Side-chain replacements in a minibinder against a Nocardioides DUF1801 protein

The target is a DUF1801 domain-containing protein from Nocardioides.

Target sequence: MSPYTSVDEYVASFPTHVQIELQELRRAVRAAVPIAGERLRRGLPTFTTDGTDFLSVGVGEGHLRLEPLPRRADAELTDAMADFVEDDGLQLPLKKTPYALVGRVAARLATEAGAAPLH

Starting minibinder sequence: MSKSEKARERGRDILWKAEDEYGSGELSDAGAKDMRAYVEKYKDDPDQAFIVKKFREHLANYEALKAAKGQ

This is the structural model for those sequences.
Amino acid sequence: MSPYTSVDEYVASFPTHVQIELQELRRAVRAAVPIAGERLRRGLPTFTTDGTDFLSVGVGEGHLRLEPLPRRADAELTDAMADFVEDDGLQLPLKKTPYALVGRVAARLATEAGAAPLH
Amino acid sequence: MSKSEKARERGRDILWKAEDEYGSGELSDAGAKDMRAYVEKYKDDPDQAFIVKKFREHLANYEALKAAKGQ
Repeated sequence: MSPYTSVDEYVASFPTHVQIELQELRRAVRAAVPIAGERLRRGLPTFTTDGTDFLSVGVGEGHLRLEPLPRRADAELTDAMADFVEDDGLQLPLKKTPYALVGRVAARLATEAGAAPLH
Repeated sequence: MSKSEKARERGRDILWKAEDEYGSGELSDAGAKDMRAYVEKYKDDPDQAFIVKKFREHLANYEALKAAKGQ
């Protein structure tokens, strides 16, 4: 990936309180998947590892939407996600976003996409 | 929670409280006071630079609106 201004432009298009949350989400994903790149795919910020998309982020009314769900999550991660699952993704509250959960989900998705271990 | 994470959480709380008080309208005097204190505390902390920059922008608008109304 490149640090294209496209993801930055997407973030900048929102009110300040949303921009701050999106920046914290990007920090949480990169902390969990240090090699992650970013790009826009179908108009949405999309995290990549070695050119493979593993997580897309959308902004809705009062929430952040993360897709897809991990195919194989252990019981602890499954329990942590349970209240936020809607269809094939996670609906996370924009206020008090659970960023520890974001990091765990991102790490699992990157692993499923064939990413190298964290470091 | 790290010291840096706590500082960012405080900044987000200030912004959300301000948003709850007036939606996306004018920043209240209380909101401005909170943002000013945050900026003073974290102006030299590069980990908080994004929030400090945004609060400075909100404060600039707040001061401009007060000047326009106070004349």

All structures and binding effects described here are inferred by computation rather than measured.

Round 1 makes the replacement R8Y in helix 1 of the starting binder, the initial template, and predicted affinity worsens sharply. R8 lies against target E24 and the like-charged R27 and forms a salt bridge with E24. The tyrosine variant cannot be placed reliably on the target, which suggests that a neutral ring is no substitute for that charge pairing.

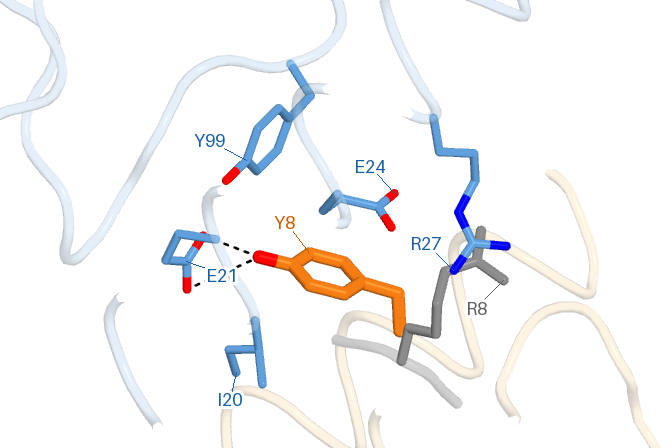
R8Y is shown with the old side chain in gray, the new one in orange, and target I20, E21, E24, R27 and Y99 in blue. Only one of the repeated predictions is pictured each time, with dashes for its possible hydrogen bonds; a bond that most other predictions lack is treated as absent in the text.

Round 2 introduces N61R in helix 3, and modelled engagement of the target persists essentially unchanged. Neither asparagine nor arginine makes a lasting contact here, so the added charge apparently finds no partner. The template keeps N61.

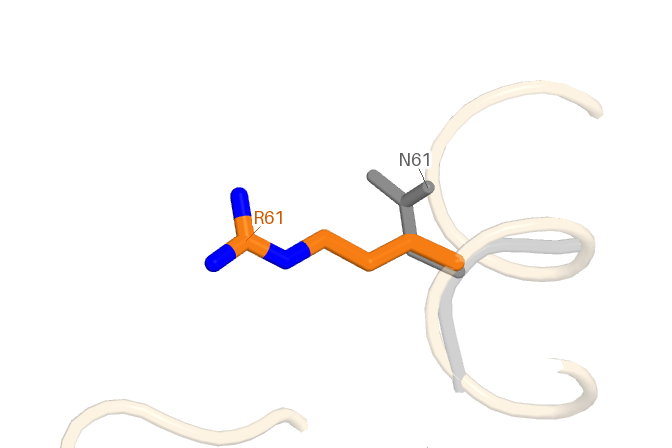
N61R is shown with no target residue near enough to draw.

In round 3, the helix 3 variant H58E roughly ties with the template on predicted affinity. The histidine rests against target T16, whereas the glutamate hydrogen-bonds to it. The exchange seems to bring no net benefit and is not retained.

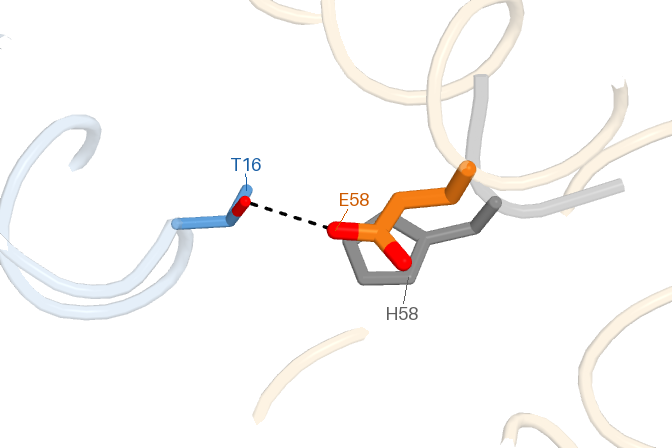
H58E is shown beside target T16.

Round 4 tests R12D in helix 1, which is expected to weaken the complex greatly. R12 contacts target I20 and E24 and forms salt bridges with E21 and E24. With aspartate, no dependable binding mode emerges. A short acidic side chain probably both forfeits those bridges and repels the glutamates.

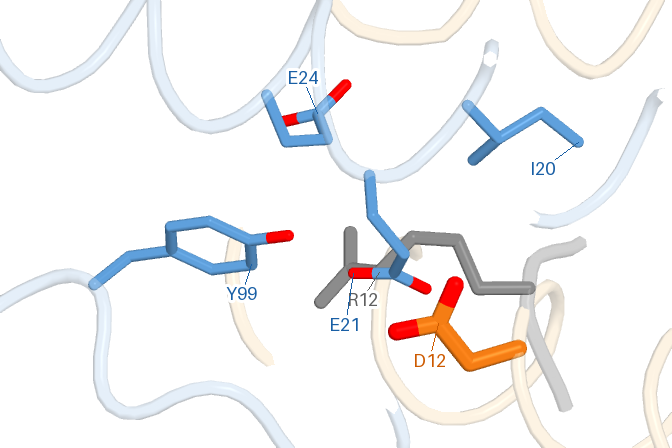
R12D is shown with target I20, E21, E24 and Y99.

In round 5, K54G in helix 3 lowers computed affinity steeply relative to the template. K54 lies along target T16 and hydrogen-bonds to Q19, while the variant's position on the target is uncertain. Glycine has no side chain to supply either interaction, and its flexibility may also destabilize the helix.

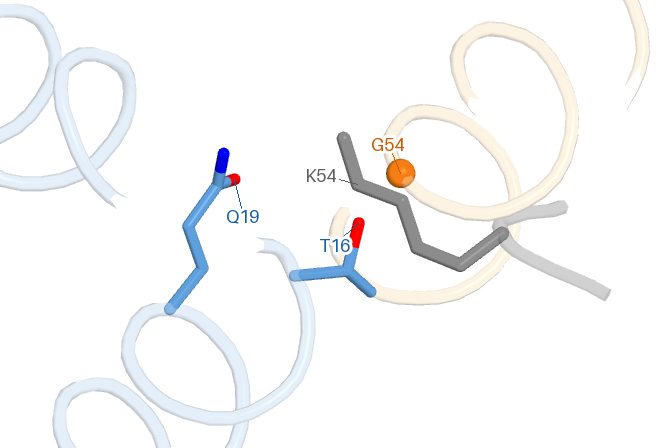
K54G is shown with target T16 and Q19.

With F50S, also in helix 3, predicted binding suffers badly in round 6. The phenyl ring covers target Q19, I20 and Q23, and the serine variant yields no convincing bound arrangement. A small polar side chain presumably cannot bury this surface. The starting design remains the template.

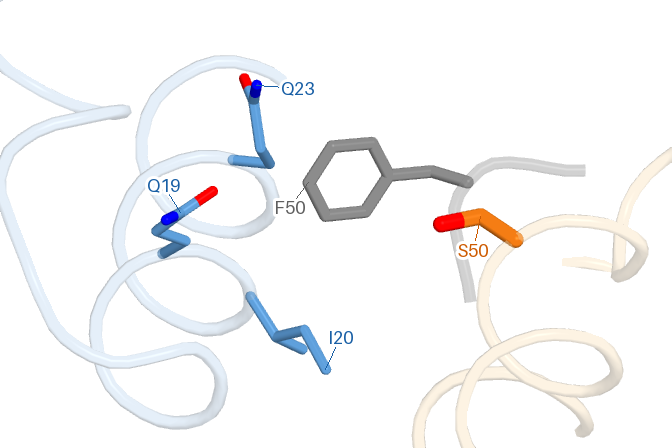
F50S is shown with target Q19, I20 and Q23.

Round 7 brings H58T in helix 3, and predicted affinity improves. Unlike the histidine, which touches target T16, threonine has no persistent contact with the target, so the contacts do not explain the gain. Together with H58E, this suggests that reaching T16 from here matters little. T58 enters the template.

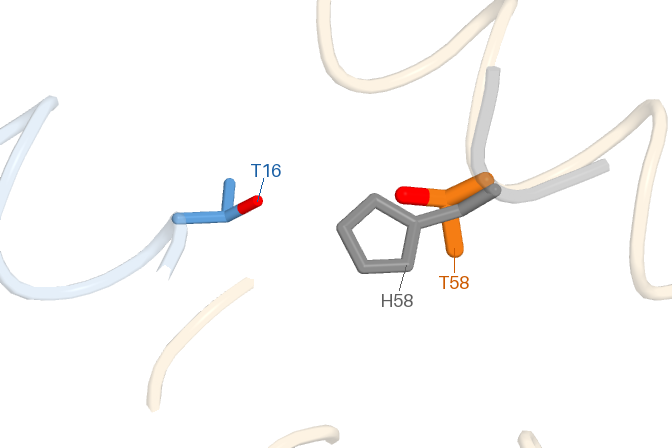
H58T is shown beside target T16.

Round 8 introduces W16L in helix 1, and modelled engagement wanes drastically. W16 sits against target H17, L94 and K95 and hydrogen-bonds to E21, whereas the variant has no trustworthy placement. Leucine is hydrophobic but lacks the broad ring and the indole NH donor, and either loss could be responsible.

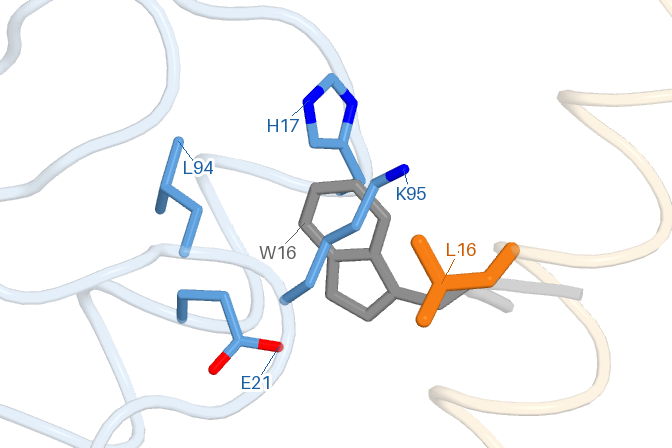
W16L is shown with target H17, E21, L94 and K95.

In round 9, the helix 1 variant E19V beats the template on predicted affinity. Both side chains lie against target H17, and the glutamate forms no salt bridge with the target. Valine may cover the histidine without the cost of stripping water from a charged group. V19 joins T58 in the template.

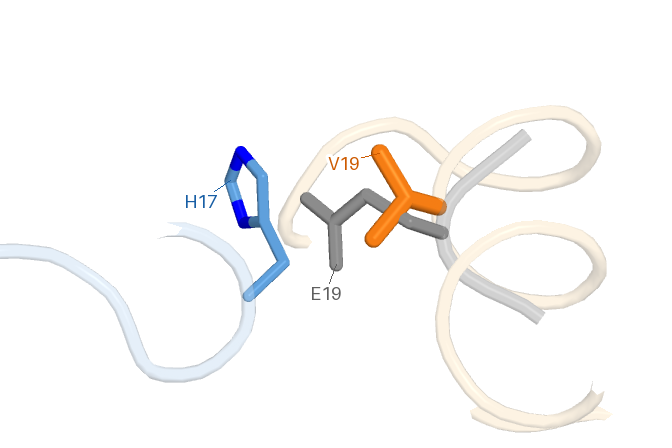
E19V is shown beside target H17.

Round 10 tests R12K in helix 1, which is expected to weaken the complex substantially. Lysine preserves the contact with target I20 and the salt bridge to E21 but no longer engages E24. Positive charge alone thus appears insufficient, probably because arginine's longer reach and broad guanidinium group let it span both glutamates.

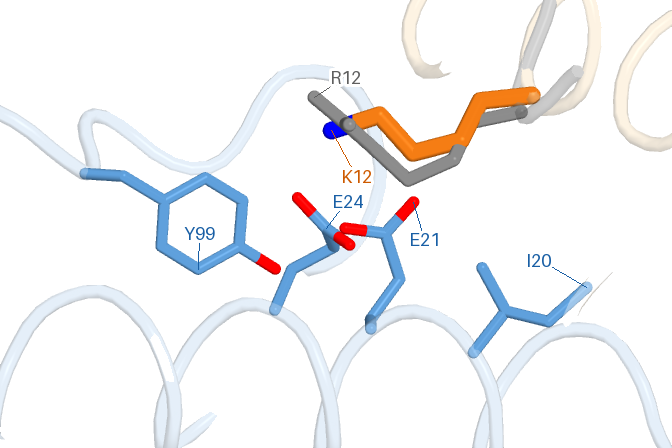
R12K is shown with target I20, E21, E24 and Y99.

In round 11, the computed affinity of K54H, in helix 3, declines relative to the template. Histidine still touches target T16 but loses the hydrogen bond to Q19. Together with the glycine result, this points to a need for a hydrogen-bond donor long enough to reach Q19.

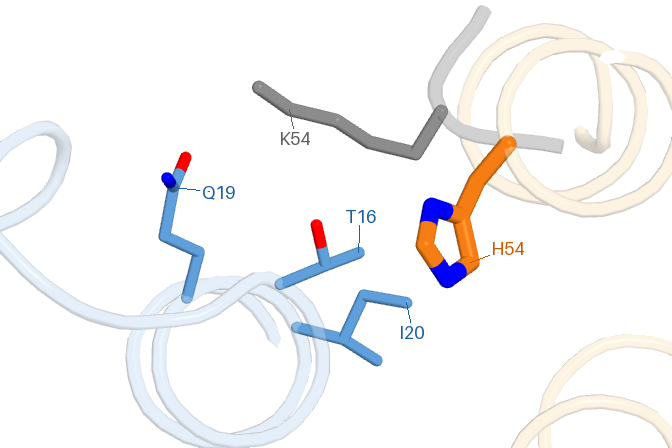
K54H is shown with target T16, Q19 and I20.

With D20W in helix 1, predicted binding suffers heavily in round 12. The aspartate forms a salt bridge with target K95, while tryptophan establishes no stable contact. The likely cost is the lost charge pair, with no new packing to offset it.

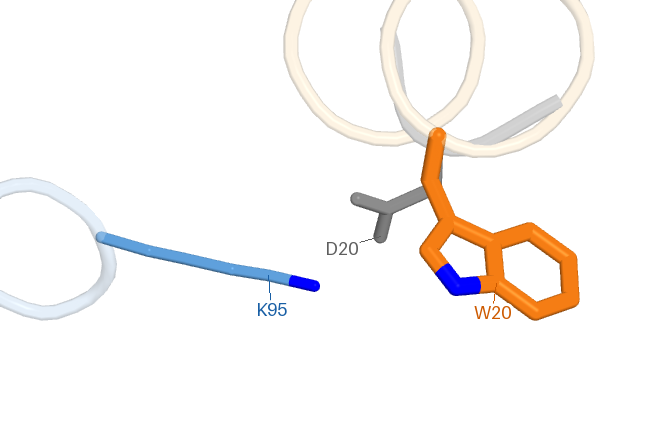
D20W is shown beside target K95.

Round 13 brings F50I in helix 3, and predicted affinity worsens sharply. Isoleucine retains contact with target I20 but gives up Q19 and Q23. Elsewhere, binder W16 gains packing against target E21, and binder R8 loses its packing against target E24. Since serine also fares poorly here, the breadth of the ring seems to matter beyond hydrophobicity alone.

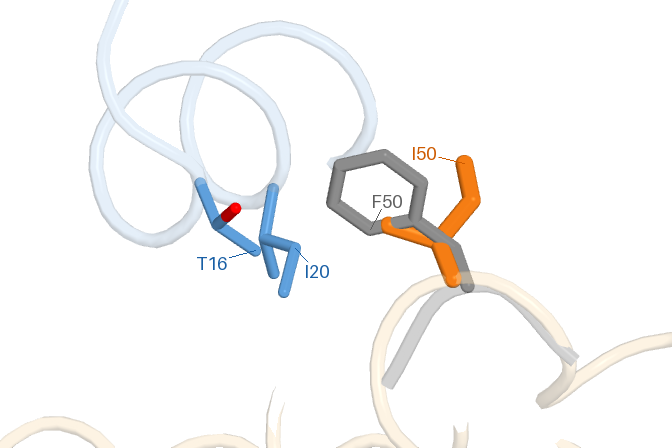
F50I is shown with target T16 and I20, with the old binder laid onto the new pose.

Round 14 introduces I51V in helix 3, and modelled engagement wanes greatly. Valine, like isoleucine, touches target I20, and binder W16 gains packing against target E21. However, binder R12 loses its contact with target I20 and its bridge to E21, and binder L15 parts from target T16. Removing a single carbon may shift how the binder seats, disturbing helix 1. The template keeps I51.

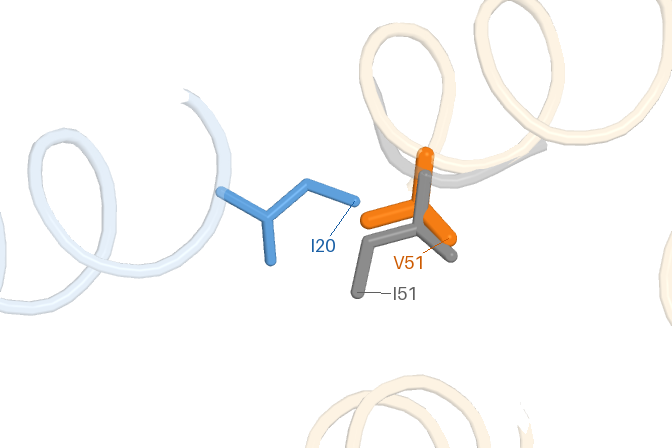
I51V is shown beside target I20.

Round 15 combines S2T in the N-terminal loop with K3A and L15I in helix 1, and the variant beats the template on predicted affinity by a wide margin. Binder positions 2 and 3 make no sustained target contact before or after, and I15 meets target T16, H17 and I20 just as L15 does. Isoleucine might fit that patch more closely, or the other replacements might affect the start of the helix, but none can be credited individually. All three enter the template.

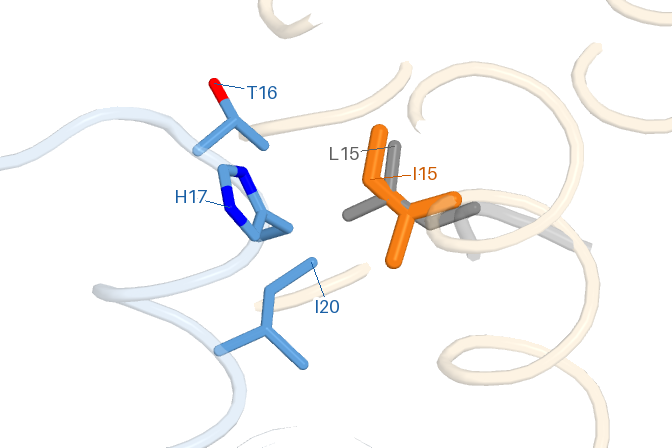
L15I is shown with target T16, H17 and I20.

Round 16 combines R8K and D20E in helix 1 with S24P in a loop, a set expected to weaken the complex greatly. K8 stays against target E24 and the like-charged R27 but lacks arginine's salt bridge to E24. Binder E20 keeps the bridge to target K95 and adds packing there, and binder P24 settles against target P15 and H17, which the serine only grazes. Meanwhile, binder R12 loses both its packing and its bridge with target E24, and the backbone of binder D47 loses a hydrogen bond to target R27. Losing the bridges to E24 is a plausible cause, consistent with R12K, although no single replacement is isolated. The set is not retained.

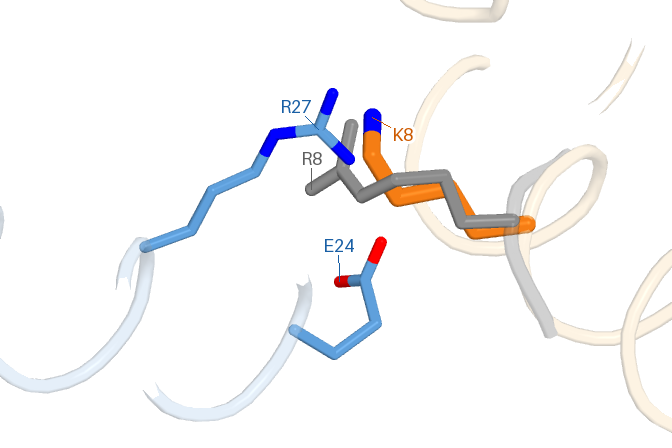
R8K is shown with target E24 and R27.

The best design overall carries S2T, K3A, L15I, E19V and H58T, and it is predicted to bind far better than the starting minibinder.

Final sequence: MTASEKARERGRDIIWKAVDEYGSGELSDAGAKDMRAYVEKYKDDPDQAFIVKKFRETLANYEALKAAKGQ

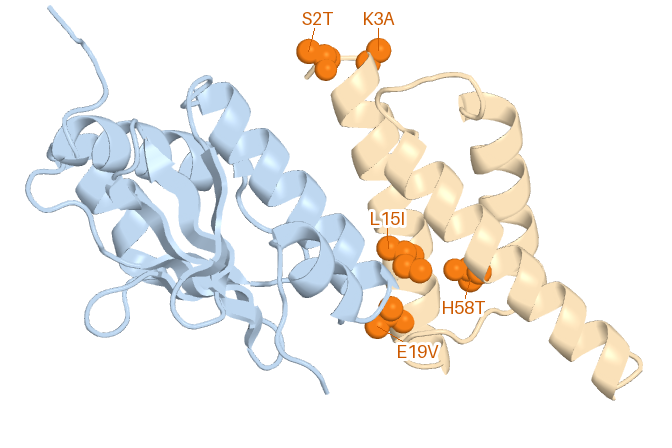
The whole final complex is shown with the target in pale blue, the binder in pale orange, and side chains that differ from the start as orange spheres.

The predictions favor a binder that surrounds target I20 with closely fitting hydrophobic side chains: isoleucine at binder position 51, a phenyl ring at 50 that also covers target Q19 and Q23, and an aliphatic residue at 15 that extends to target T16 and H17. Isoleucine at 15 is supported only in combination with S2T and K3A. Beside target H17, they favor valine over glutamate at binder position 19, and tryptophan at 16, which also reaches target L94, K95 and E21.

Around this core, the favored polar residues are arginines at binder positions 8 and 12 for the target's acidic E21 and E24 patch, an acidic residue at binder position 20 for target K95, and lysine at 54 for target Q19. The final model also has the backbone of binder D47 hydrogen-bonded to target R27. Threonine is preferred at binder position 58 without a direct contact, while arginine at 61 makes little difference. The predictions argue against removing or reversing the paired charges, shrinking the aromatic residues or shortening K54, and even the conservative replacements R12K and I51V carry a large expected cost in affinity.